# Reshaping a helical minibinder against FliT

The starting design is a 70-residue minibinder that lays its first two helices against a helical surface of Paenibacillus FliT. All structures and binding outcomes here are computed, and none has been checked by experiment.

Target sequence: MISTGTFERQWMDDYLDLLNYARQIGDNAWQQEIINTMNDAKHRMEQESLERRREELWQQFDAINAKMLELYRQLRETENASIAERLSEEVWELKTRRIEIGRQLYAIR

Starting binder: MSAEELAEIVVEAIRMAVSPGNNRSARNFINLLFTDYLEPEDRKEVAEAIRKEVPLSPELEELLKKVLSQ

In silico complex, binder last:
Amino acid sequence: MISTGTFERQWMDDYLDLLNYARQIGDNAWQQEIINTMNDAKHRMEQESLERRREELWQQFDAINAKMLELYRQLRETENASIAERLSEEVWELKTRRIEIGRQLYAIR
Amino acid sequence: MSAEELAEIVVEAIRMAVSPGNNRSARNFINLLFTDYLEPEDRKEVAEAIRKEVPLSPELEELLKKVLSQ
């Protein structure tokens, strides 16, 4: 299985070899074309990585929301004060985690 | 735990999803909530809380109408 990081390393190594050859034969226009291609590819890969991170954060957000609904269902059904207190603490912890996910989503927008 | 407390959690979740423009998460959460977790007698109160606190797109407003009619 090839991960994104492994693919990026092999892709860059291949282009560095081409750049070295273009330098060896003195082809300045080709050197610049190779550099532009590498920069465009790097930018595209960075954008894809950000999109994957954003999707991962949204999945965590959705999972937290579903968990909170289940905890509230359990809170409505329990008559045991100790269980209710523990469930309420868990909801508070999830609220805190949800806020942190929101901060991370904002930071990478 | 009251419907008011549930509405608070729901409103904040939807607001956090809608603010960066992720209507997919907001839509999924509304469907989950109204289908699986809300008692029929609580649906109107929670929907009004969402409308009051969150600026809803036409898409999300139509979804609320749909889940309330079921």

The binder's M1 and L6 rest on target Y72, and its first helix continues past target M68, R98 and F61 to W58. On the second helix, binder F29, L32, L33 and Y37 surround target L69. Binder R24 and D42 form salt bridges with target E55 and R76, respectively. Each variant is compared with the template, the best design so far.

## D36N and E39Q

Do these substitutions damage the interface? No, they are predicted to benefit binding, and this variant becomes the template. Binder position 36 has no lasting contact either way, loop residue Q39 now grazes target R76, and binder E12 eases away from target R98. These contacts do not explain the gain.

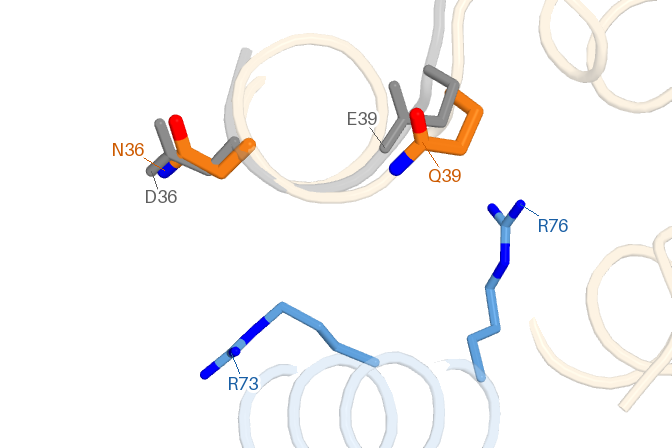
E39Q and D36N near target R73 and R76, with old side chains gray, new ones orange and target residues blue. Each close-up shows one of several predicted models, with close polar atoms joined by dashes; the discussion ignores those that don't recur across predictions.

## S2E and L6R

True or false: this pair strengthens binding? False; predicted binding is far weaker. In the template, S2 brushes target Y72 and L6 lies against it, whereas the variant cannot be placed reliably. A charge replacing leucine may spoil that hydrophobic contact, though S2E could contribute.

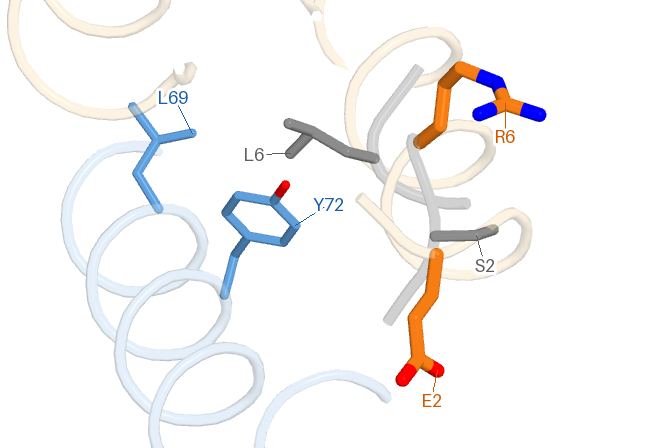
L6R and S2E overlaid on the template's pose, beside target L69 and Y72.

## A13R and P20A

Does this variant hold the target as well as before? No, its modelled hold is far poorer, with no dependable binding position. Binder A13 sits lightly against target F61, N65 and R98, while P20 has no persistent contact in this template. Arginine may be too large for the space at 13.

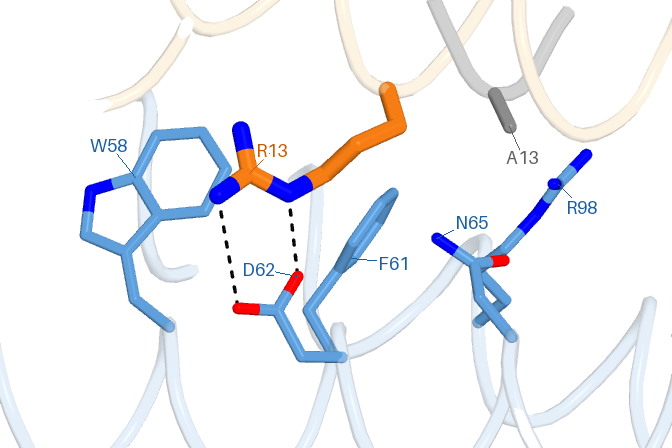
A13R among target W58, F61, D62, N65 and R98.

## R24K and L33Q

Does this variant grip more tightly? Seemingly not; its predicted grip loosens greatly, and its placement becomes uncertain. Binder R24 pairs with target E55 in the template, and L33 covers target L69. Lysine preserves the charge, so polar glutamine beside a hydrophobic leucine is the likelier problem.

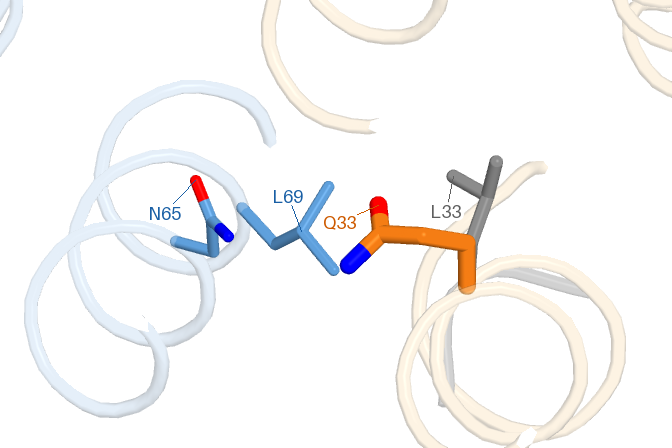
L33Q overlaid on the template's pose, near target N65 and L69.

## F29W, L32I and E41I

After these substitutions, how well does the binder bind? Far less well, by prediction, with no convincing complex. The template's F29 meets target N65 and L69, L32 meets target A66 and L69, and E41 lacks a steady partner. A larger ring or a β-branched isoleucine may disturb the second helix's fit.

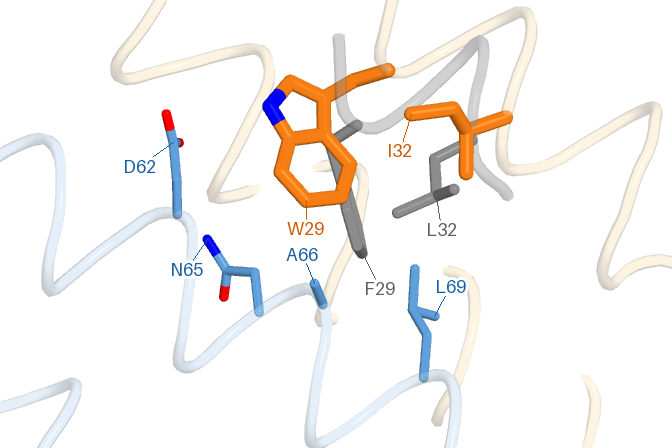
F29W and L32I facing target D62, N65, A66 and L69.

## L33V and D42E

Would you expect this pair to loosen the hold? No, the computed hold is about the same, and the template stays. Valine still reaches target L69, and glutamate on the binder's third helix keeps the salt bridge to target R76. Preserving each residue's chemistry seems sufficient here.

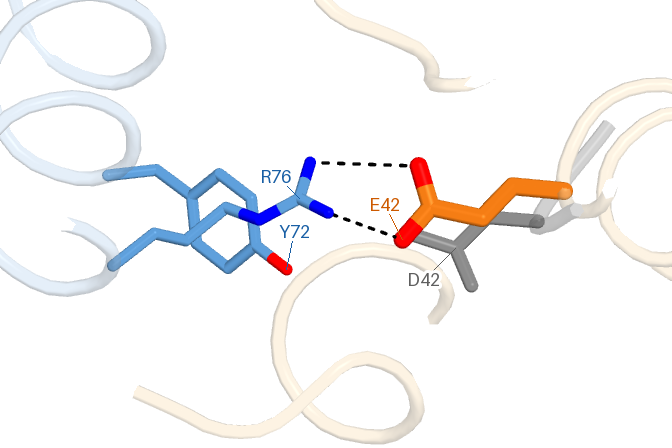
D42E beside target Y72 and R76.

## E12M, F29L and Y37E

Do these changes harm the interface? Yes, predicted binding suffers badly, and no reliable arrangement emerges. Binder E12 only skims target R98, but F29 and Y37 both cover target L69, and Y37 also hydrogen-bonds to target E70. Losing both rings while placing an acid near E70 plausibly explains the decline.

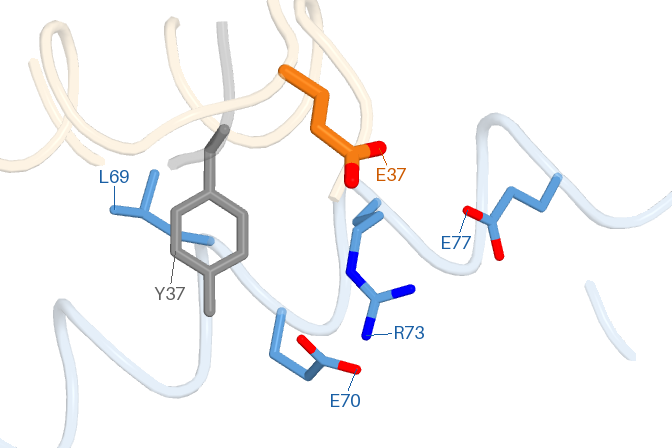
Y37E overlaid on the template's pose, with target L69, E70, R73 and E77.

## E12D and D42Q

True or false: these substitutions improve binding? False; it is predicted to weaken. Binder D12 grazes target R98 just as E12 does, but neutral Q42 gives up the salt bridge to target R76. That lost charge pair is the likelier cause.

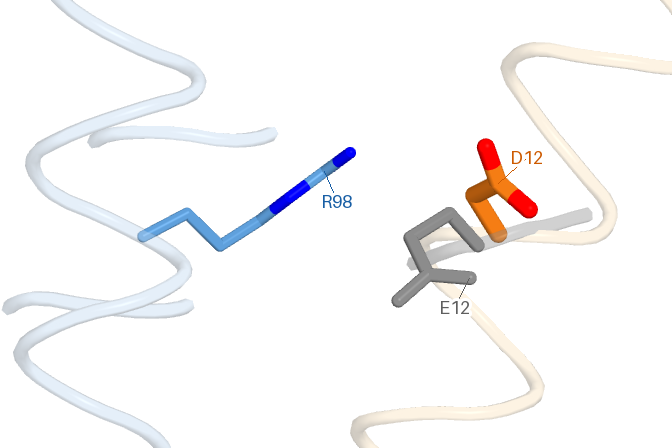
E12D next to target R98.

## E5D, S25T and Q39E

Does this variant hold on as well as the template? Yes, and it is modelled to do better, so all three substitutions carry forward. Binder S25 contacts target W58 and D62; threonine, with its extra methyl group, nestles against both W58 and F61. The restored binder E39 turns a glancing contact with target R76 into a salt bridge, while position 5 remains unengaged. Either new contact may help, even as binder R24 loses its bridge to target E55.

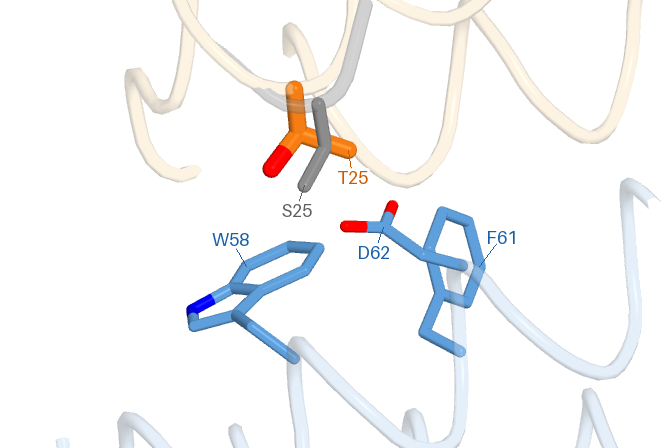
S25T with target W58, F61 and D62.

## S2M, L6W and Y37R

Is this variant's grip tighter? Apparently not; the computed grip is much looser, with no trustworthy placement. Binder S2 and L6 adjoin target Y72 in the template, and Y37 lies across target L69, E70 and R73. Tryptophan may crowd Y72, and arginine may be repelled by target R73 and R76.

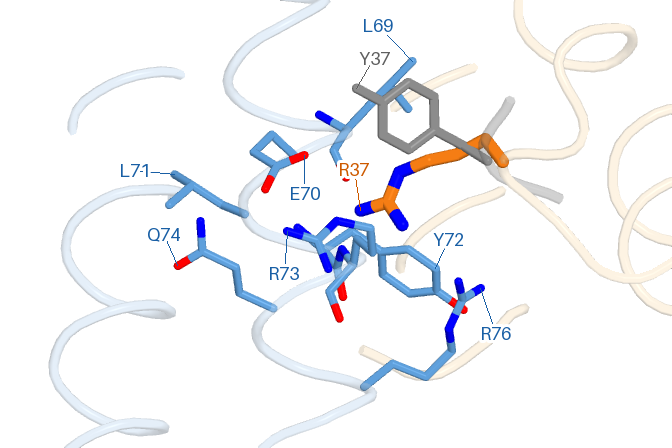
Y37R overlaid on the template's pose, with target L69, E70, R73, R76 and their neighbors.

## A17F and F29Y

How well does the binder bind after this pair? Far worse in the prediction, which finds no secure fit. The template's A17 lightly touches target W58 and F61, and F29 presses on target N65 and L69. There may be too little room for a ring at 17, a hydroxyl at 29, or both.

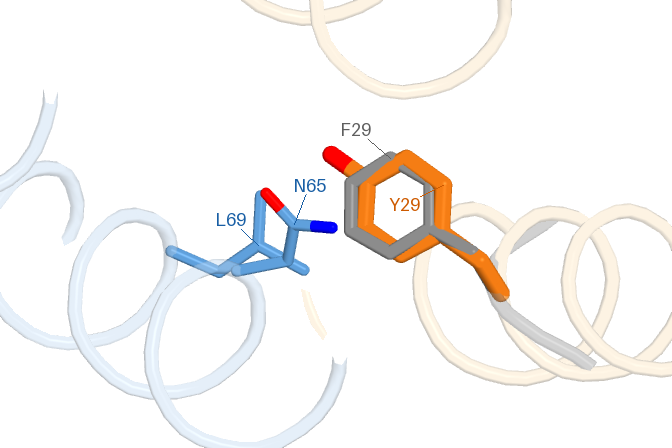
F29Y overlaid on the template's pose, beside target N65 and L69.

## A13G, M16I and P20L

Would you expect these substitutions to loosen the hold? No, the predicted hold tightens, making this the new template. Binder P20 reaches only target W58, whereas leucine also reaches L105 and Y106. Binder I16 keeps target F61 but releases R98, and G13 no longer brushes target N65. Binder E12 meanwhile gains salt bridges to target K95 and R98. Wider hydrophobic coverage is a plausible explanation, though no substitution is tested alone.

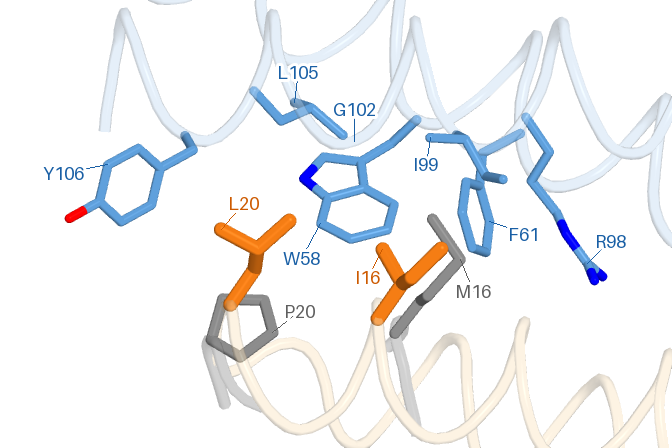
M16I and P20L against a target surface including W58, F61, R98, L105 and Y106.

## A3L, L6N and F29K

Does this combination damage the interface? Yes, modelled binding suffers greatly, and the binder shifts. K29 leaves target N65 and L69 for W58 and a salt bridge with D62. Binder positions 3 and 6 lose target Y72, N6 moving onto L69, and binder E12 loses its bridges. The new charge pair apparently cannot replace the original packing.

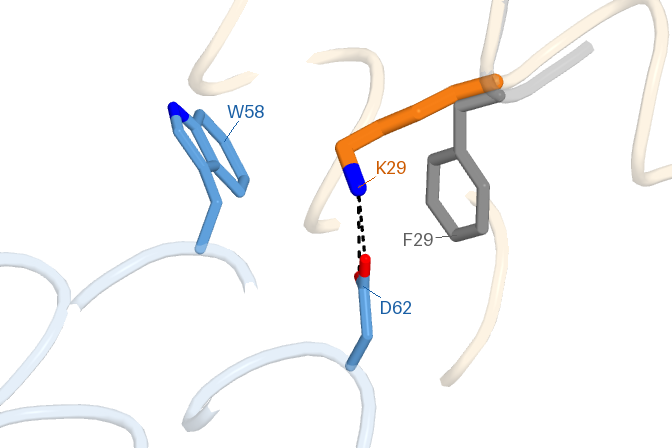
F29K near target W58 and D62, with the old binder overlaid on the new pose.

## A3L, R24E and L33V

True or false: this set strengthens binding? False; predicted binding is essentially unchanged, and the template stands. Binder position 3 still skims target Y72, position 24 has no regular partner with either charge, and V33 retains target L69. Binder E12's salt bridges disappear at no evident cost.

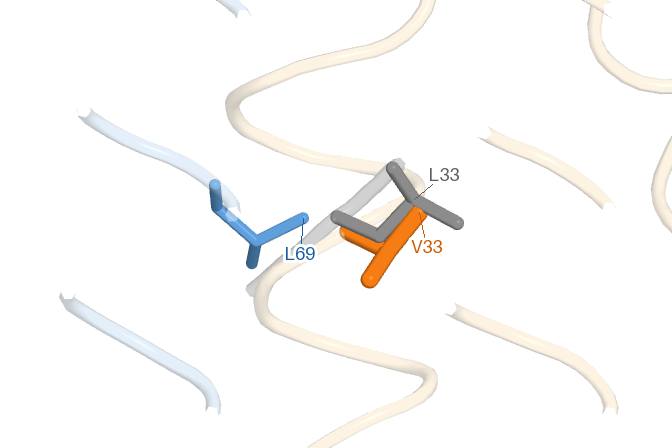
L33V against target L69.

## E12G and K66R

Does this variant hold on as well as before? Yes, about as well by prediction, so it is not adopted. Glycine gives up the bridges to target K95 and R98 and the contact with I99, suggesting these are dispensable. Position 66, on the binder's fourth helix, makes no stable contact in either form.

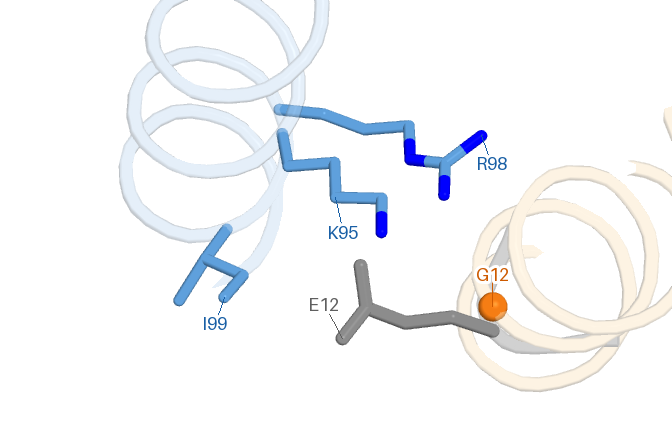
E12G beside target K95, R98 and I99.

## M1S, I9M and E39K

Does this variant hold more tightly? Seemingly not; its modelled grip is similar, and the template is kept. Binder S1 loses target Y72 and L75, while M9 keeps target M68 and adds Y72 and K95. Binder K39 still touches target R76, but like charges replace the salt bridge. Gains and losses may cancel.

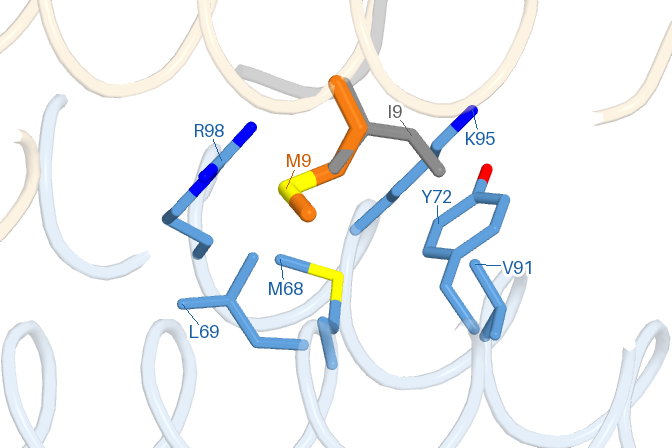
I9M among target M68, L69, Y72, V91, K95 and R98.

## What FliT wants from a binder

The best design carries E5D, A13G, M16I, P20L, S25T and D36N. It is predicted to bind far better than the start, with a confidently modelled interface.

Final binder: MSAEDLAEIVVEGIRIAVSLGNNRTARNFINLLFTNYLEPEDRKEVAEAIRKEVPLSPELEELLKKVLSQ

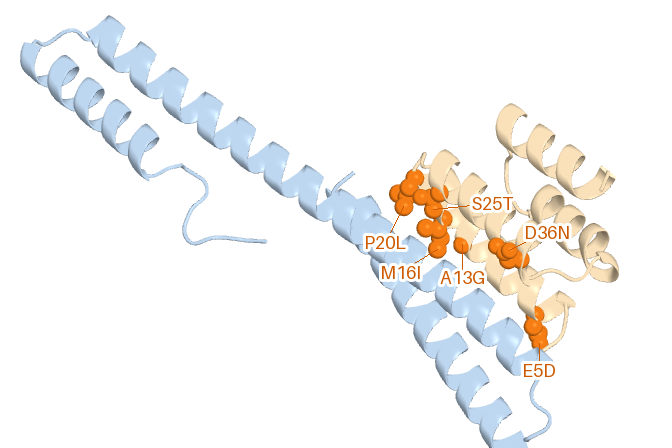
The final complex, with the target pale blue, the binder pale orange and substituted side chains as orange spheres.

The predictions favor hydrophobic cover for target L69: binder F29, L32 and Y37, with leucine or valine at 33. They also favor binder L6 against target Y72, and I16, L20 and T25 around target W58 and F61, with L20 extending to L105 and Y106 and T25 hydrogen-bonding to D62. An acidic partner for target R76 appears useful, although charge reversal at binder 39 is tolerated in one combination. Binder E12's salt bridges seem optional.

The predictions argue against bulk at binder 13 and 17, polar residues at 6 and 33, and replacing F29 or Y37. Each of these cautions is inferred from substitutions made in combination.